The target was small ribosomal subunit protein bS6.

Target sequence: MPLYEHVMIARQDLSNSQAEGLIEHFGAVLSDNGGKLVDQEYWGVKTMAYKINKNRKGHYAFLRSDAPSSAVQEMERLMRLHDDVMRVLTIKVEEHAEGPSVQMQKRDERDNRRERR

Starting binder sequence: FEAELRRELRRIAGMRPAVAVMELLLLMEGRSRREIERILRIAEEYRPSLARDPHVRRFAASQ

Structure prediction before any mutation:
């Protein structure tokens, strides 16, 4: 059962809710085709590779899936046709990385010393 | 140009596979063939699998 990572970048002018809705929509496409979206991270609006004379922004979503290639191909096909999706990329991986991206982590100093209160 | 390019490519090479490939593709968009060749050579120095990715190779071939 193949494992995949996906990056989807959506138009900057979407609201955060609209971008999150796209993620839900494409997760459903994957499920309808026999796959499973095992994890998702919505990173919000970010600058796309801007450091060298480019200043474009988009809503980044990072997805991890466990799906047959046919389900992934259908999801990608629909993503590329979608007016609000600017970029799509899928990579087959050997294993999913553990835990959320640095961007998604909460502040966590020691061992959660929420003593009493 | 070059020092900043190397910093960016090193940063990209440390990202998750799909993110790294996406960032590299975005970095190459709109650049000359010569610039793209240099970008890919440096990317291969940091992470050969990134420079060899089918999406990256297809982009480069279309230039």
């Amino acid at each position: 059962m193949p494992l995949y990572e996906h990056v989807m970048i959506a138009r900057q002018d979407l609201s955060n809710s609209q971008a999150e809705g796209l993620i839900e929509h494409f997760g459903a496409v994957l499920s309808d085709n026999g796959g499973k979206l095992v994890d998702q991270e919505y990173w919000g609006v970010k600058t796309m590779a801007y450091k060298i004379n480019k200043n474009r922004k988009g809503h980044y979503a990072f997805l991890r899936s466990d799906a047959p290639s046919s389900a992934v191909q259908e999801m990608e096909r629909l993503m590329r046709l979608h007016d609000d999706v600017m970029r799509v990329l899928t990579i087959k991986v050997e294993e999913h990385a553990e835990g959320p991206s640095v961007q998604m982590q909460k502040r966590d100093e020691r061992d959660n010393r929420r003593e009493r209160r | 140009f070059e020092a900043e390019l190397r910093r960016e490519l090193r940063r990209i090479a440390g990202m998750r596979p799909a993110v790294a490939v996406m960032e590299l593709l975005l970095l190459m968009e709109g650049r000359s063939r010569r610039e793209i060749e240099r970008i890919l050579r440096i990317a291969e120095e940091y992470r050969p699998s990134l420079a060899r990715d089918p999406h990256v190779r297809r982009f480069a071939a279309s230039q």

All structures and binding outcomes were predicted in silico rather than measured.

## Trial 1: F1G and H55R

The binder changes F1G and H55R were together predicted to be beneficial relative to the starting design, and the variant became the baseline. Glycine gave up the contact between F1 and target I52, while R55 lay against target I91 instead of L89. Binder R16 also gained a hydrogen bond to target S101. Neither change was tested alone, so the gain could not be assigned.

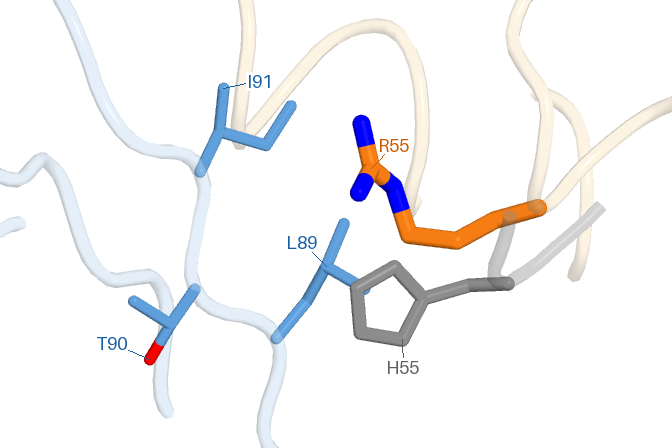
H55R beside target L89, T90 and I91, with the old side chain in gray, the new one in orange and target residues in blue. Throughout, dashed lines are the polar contacts of just the one model drawn; the text goes by what most predictions agree on, which may be fewer bonds.

## Trial 2: R16H, M22W and R55I

Combining R16H, M22W and R55I was predicted to be neutral, and the baseline was kept. In helix 2, the bulkier W22 retained target V7 and L89 but exchanged I9, R87 and V88 for E5, H6, F62 and I91. H16 touched target Q103 in place of the arginine's packing and hydrogen bonds, and I55 only grazed target I91. The binder shifted, making some contacts and breaking others, which may have balanced out.

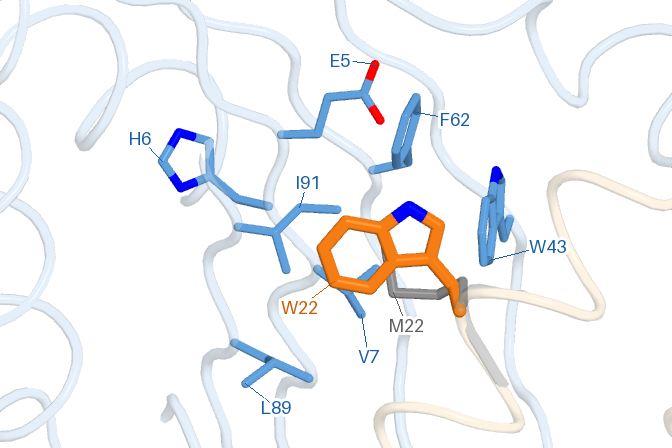
M22W near target V7, F62, L89 and I91, with the old binder superimposed on the new pose.

## Trial 3: E23F and E29S

The variant carrying E23F and E29S was expected to be a much weaker binder and was set aside. In the baseline, E23 hydrogen-bonded to target Y60 and E29 formed a salt bridge with target R87. The variant could not be placed reliably on the target. Losing both carboxylates was a plausible cause, although the bulk of phenylalanine may also have mattered.

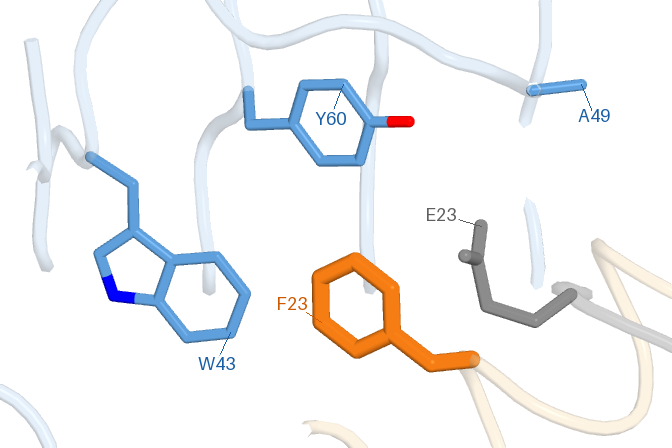
E23F with target W43, A49 and Y60.

## Trial 4: E8W, D53E and R55H

A stronger binder was expected from E8W, D53E and R55H, and all three entered the baseline. In helix 1, E8 had only brushed target A49, whereas W8 rested against the aromatic target Y50. The restored H55 returned to target L89, and position 53 remained marginal to target I91. Elsewhere, binder P17 met target E5 and binder E29 gained a salt bridge to target R56, while binder R16 lost its hydrogen bond to target S101. No single change could be credited.

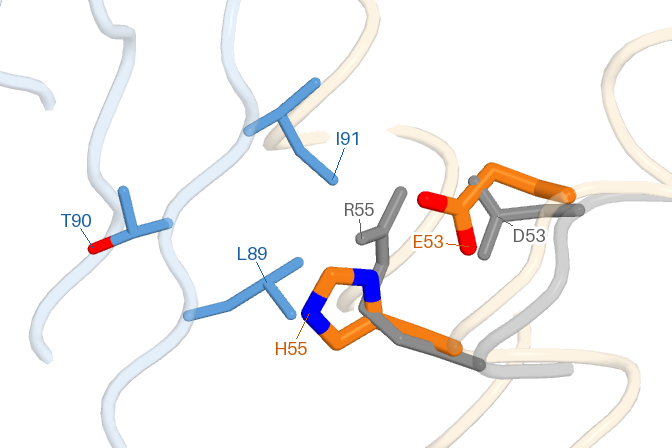
R55H and D53E near target L89, T90 and I91.

## Trial 5: L5V and L26R

L5V with L26R was predicted to be strongly deleterious and was not retained. L26 in helix 2 had sat against target M48 and A49. Arginine formed a hydrogen bond to the backbone of target R56 but brought its positive charge close to target R87, so repulsion and lost hydrophobic packing probably outweighed that bond. V5 lost only a faint contact with target Y50.

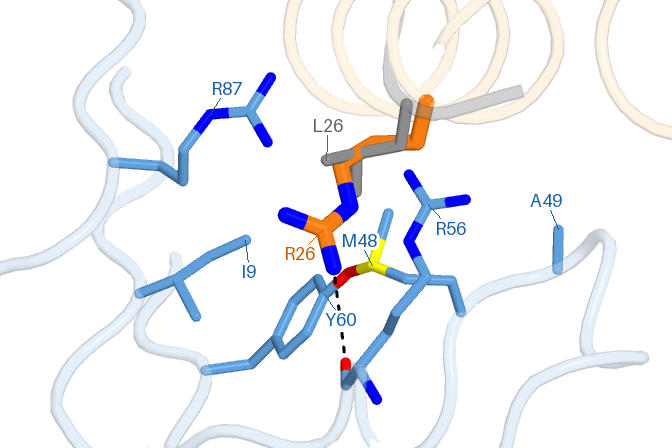
L26R among target M48, A49, R56 and R87.

## Trial 6: W8L, L26Y and E53W

Together, W8L, L26Y and E53W were expected to give a far weaker binder, leaving the baseline unchanged. W8 had contacted target Y50, L26 had met target M48 and A49, and E53 had skimmed target I91. No dependable bound structure emerged for the variant. Tyrosine may have been too large for the leucine site, but the other changes could not be excluded.

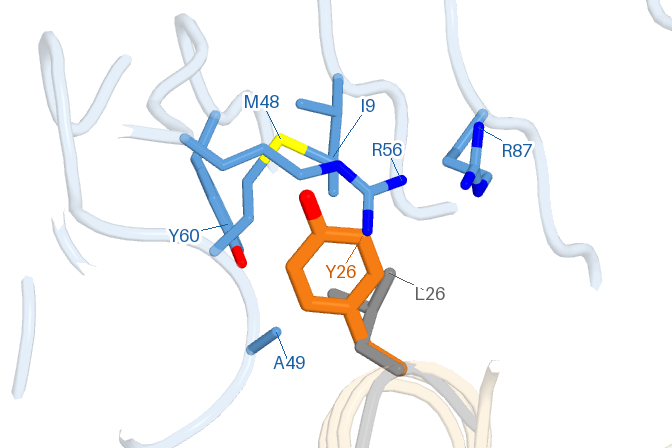
L26Y overlaid on the baseline pose, near target M48, A49 and R87.

## Trial 7: E4I, R16I and H55Y

The predicted effect of E4I, R16I and H55Y was strongly deleterious, and none was carried forward. Position 4 lost a backbone hydrogen bond with target Y50. I16 still touched target F62 and S101 and removed a like charge near target R64, but lacked the arginine's hydrogen bonds to the target backbone at G99 and P100. Y55 stayed against target L89. The lost hydrogen bonds offered a possible explanation.

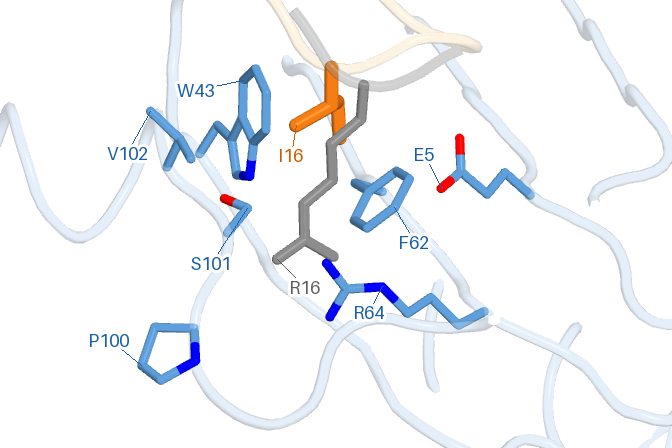
R16I beside target F62, R64, P100 and S101.

## Trial 8: R16P

R16P alone was predicted to be beneficial and joined the baseline. Proline, in the loop just before helix 2, settled against the aromatic target residues W43 and F62. The arginine's hydrogen bonds were lost, as was the salt bridge from binder E29 to target R56. Compact packing, a stiffer loop and removal of the positive charge near target R64 may together have more than compensated.

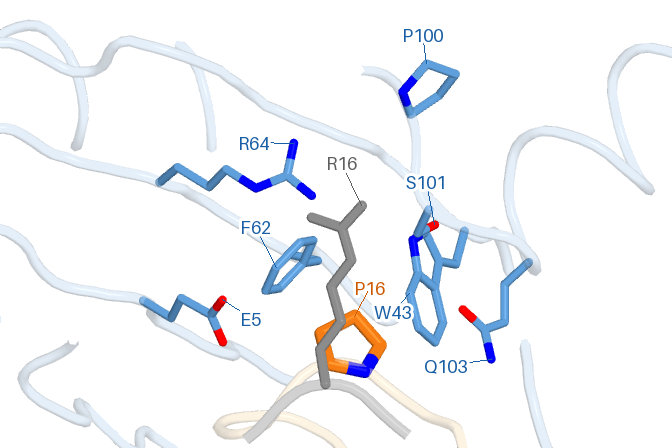
R16P with target W43, F62 and R64.

## Trial 9: W8V

W8V was predicted to be neutral, so tryptophan stayed. In this baseline W8 had no persistent target contact, while valine reached target I52. The tolerance of a much smaller side chain suggested that this helix 1 position contributed little.

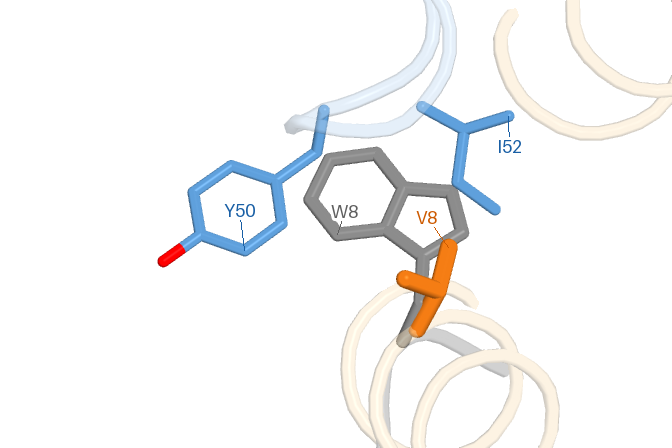
W8V near target Y50 and I52.

## Trial 10: A18Q

The single change A18Q was expected to yield a much weaker binder and was discarded. A18, early in helix 2, had made a backbone hydrogen bond to target E5 and fitted against target E5, H6 and I91. The variant had no reliable placement. Glutamine probably needed more room than this close approach allowed.

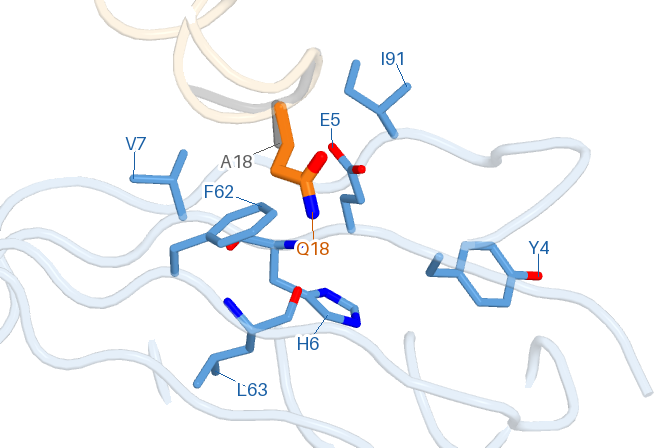
A18Q superimposed on the baseline pose, beside target E5, H6 and I91.

## Trial 11: L25V

L25V was predicted to be strongly deleterious, and leucine was retained. L25 in helix 2 had made only glancing contact with target L89, and valine made no lasting contact. The binder shifted: its E4 gained a hydrogen bond to target Y50, but its P16, M22 and L26 lost target W43, V88 and R87, respectively. The direct contact seemed too slight to explain the outcome. Valine, which is β-branched and less suited to helices, may have disturbed helix 2.

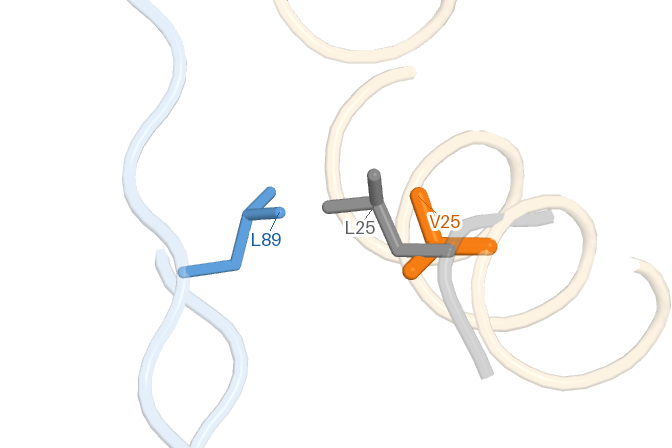
L25V next to target L89.

## Trial 12: L5M and P16M

With L5M and P16M, a weaker binder was expected, and the baseline stood. Neither residue at position 5 engaged the target consistently. M16 kept target F62 but traded W43 for S101, while binder A18 lost target H6 and binder V19 lost target V7. This pattern suggested that flexible methionine seated the start of helix 2 less well than proline, although P16M was not isolated.

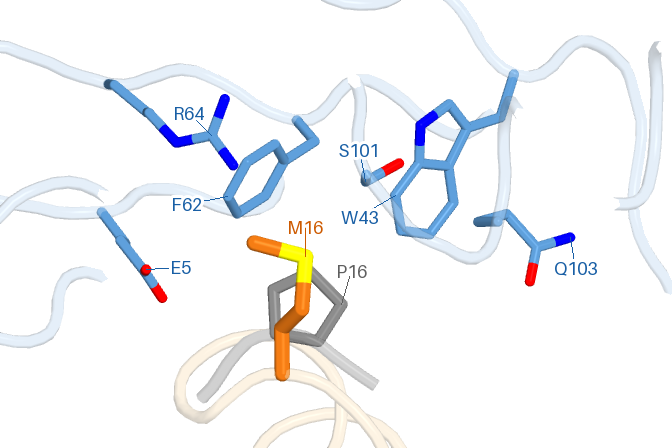
P16M with target W43, F62 and S101.

## Trial 13: A18H and L27M

Pairing A18H with L27M was predicted to be highly deleterious, and both were dropped. The variant's position on the target was uncertain. Because L27 had no regular target contact, the likelier cause was a histidine ring crowding the alanine site at target E5, H6 and I91, consistent with A18Q.

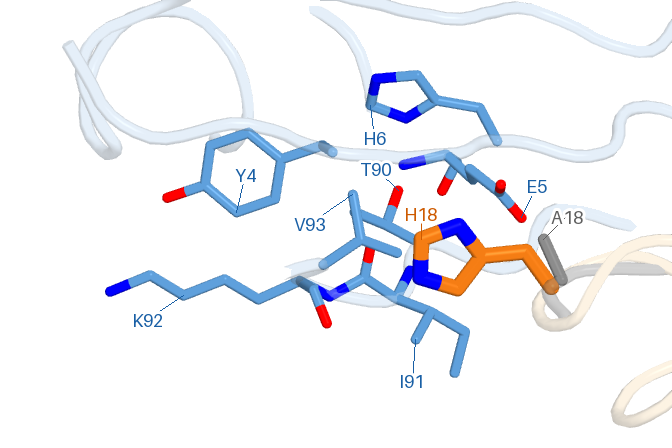
A18H laid over the baseline pose, near target E5, H6 and I91.

## Trial 14: A18I, E29F and R31K

A18I, E29F and R31K were expected to produce a far weaker binder and were not adopted. No trustworthy complex was obtained. Isoleucine added bulk at the close-fitting position 18, and phenylalanine removed the charge that had paired E29 with target R87. Either could have accounted for the result, whereas R31 had scarcely reached target K51.

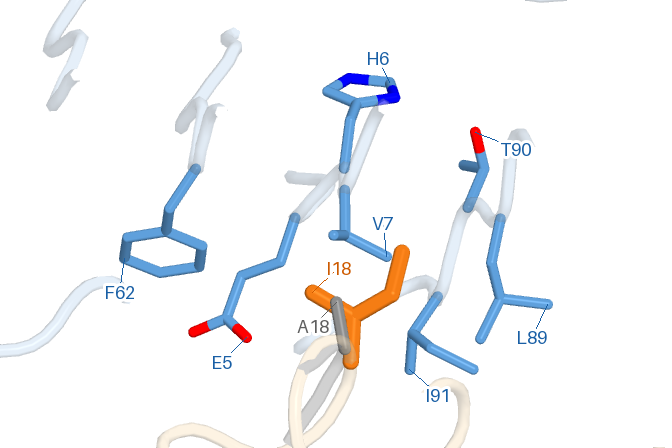
A18I overlaid on the baseline pose, among target E5, H6, V7 and I91.

## Trial 15: W8I and M22L

The prediction for W8I with M22L was neutral, and the baseline remained. L22 preserved the methionine's contacts with target V7, I9, R87 and L89, losing only V88, while I8 picked up target Y50. A hydrophobic side chain of similar size appeared adequate for the largely nonpolar patch facing position 22.

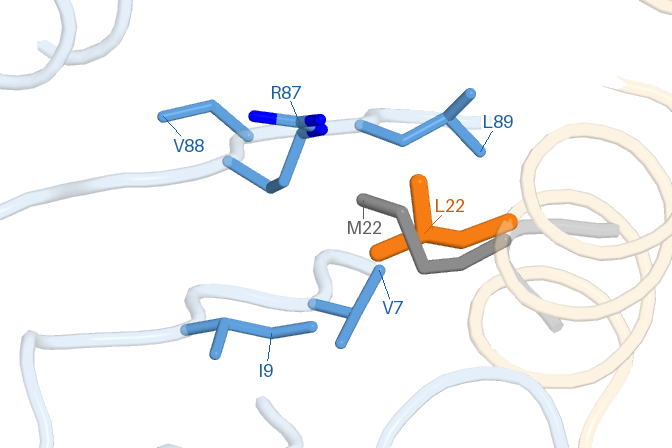
M22L against target V7, I9, R87, V88 and L89.

## Trial 16: W8I and L26R

W8I combined with L26R was predicted to be strongly deleterious and was rejected. R26 lost the leucine's packing against target M48 and R87 and again placed a positive charge near R87. Binder P16 also lost target W43, and position 8 had no stable contact before or after. Since W8I had been tolerated in trial 15, L26R was the probable cause, in line with trial 5.

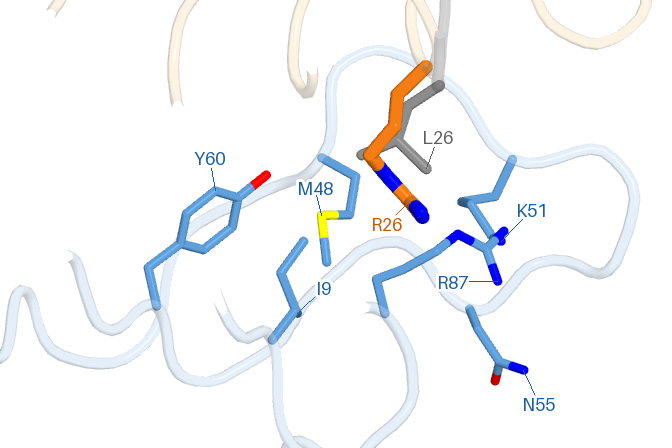
L26R near target M48, Y60 and R87.

## Final design and target preferences

The best design overall came from trial 8. It differed from the start by F1G, E8W, R16P and D53E, had a confidently predicted interface, and was expected to be a much stronger binder than the starting design.

Final binder sequence: GEAELRRWLRRIAGMPPAVAVMELLLLMEGRSRREIERILRIAEEYRPSLAREPHVRRFAASQ

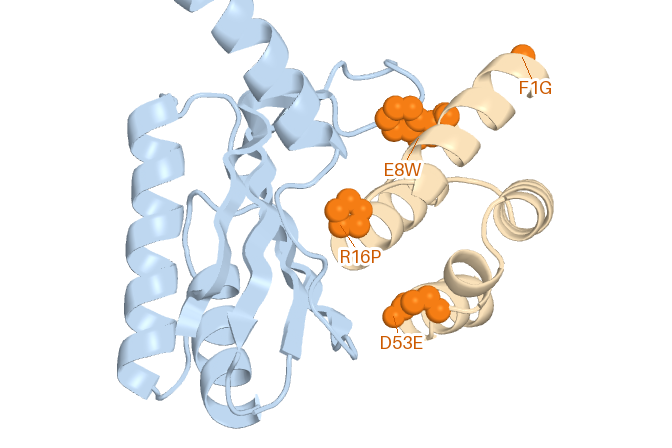
The final complex, with the target in pale blue, the binder in pale orange and side chains that differ from the start as orange spheres.

The predictions favored a binder that laid helix 2 closely across the target's strands. Its hydrophobic face comprised V19 against target V7, W43 and F62, V21 against target L89 and I91, and M22 across target V7, I9 and R87 to L89. Position 22 accepted leucine or tryptophan alongside other changes, whereas position 18 appeared to need a side chain as small as alanine. Proline was preferred at position 16, against target W43 and F62, and leucine at positions 25 and 26. Acidic E23 and E29 complemented target Y60 and R87, although neither was tested alone. Binder H55 added contact with target L89, while position 8 was permissive.

The predictions disfavored added bulk at position 18, valine at position 25, a positive charge at position 26 beside target R87, and the joint loss of the carboxylates at positions 23 and 29.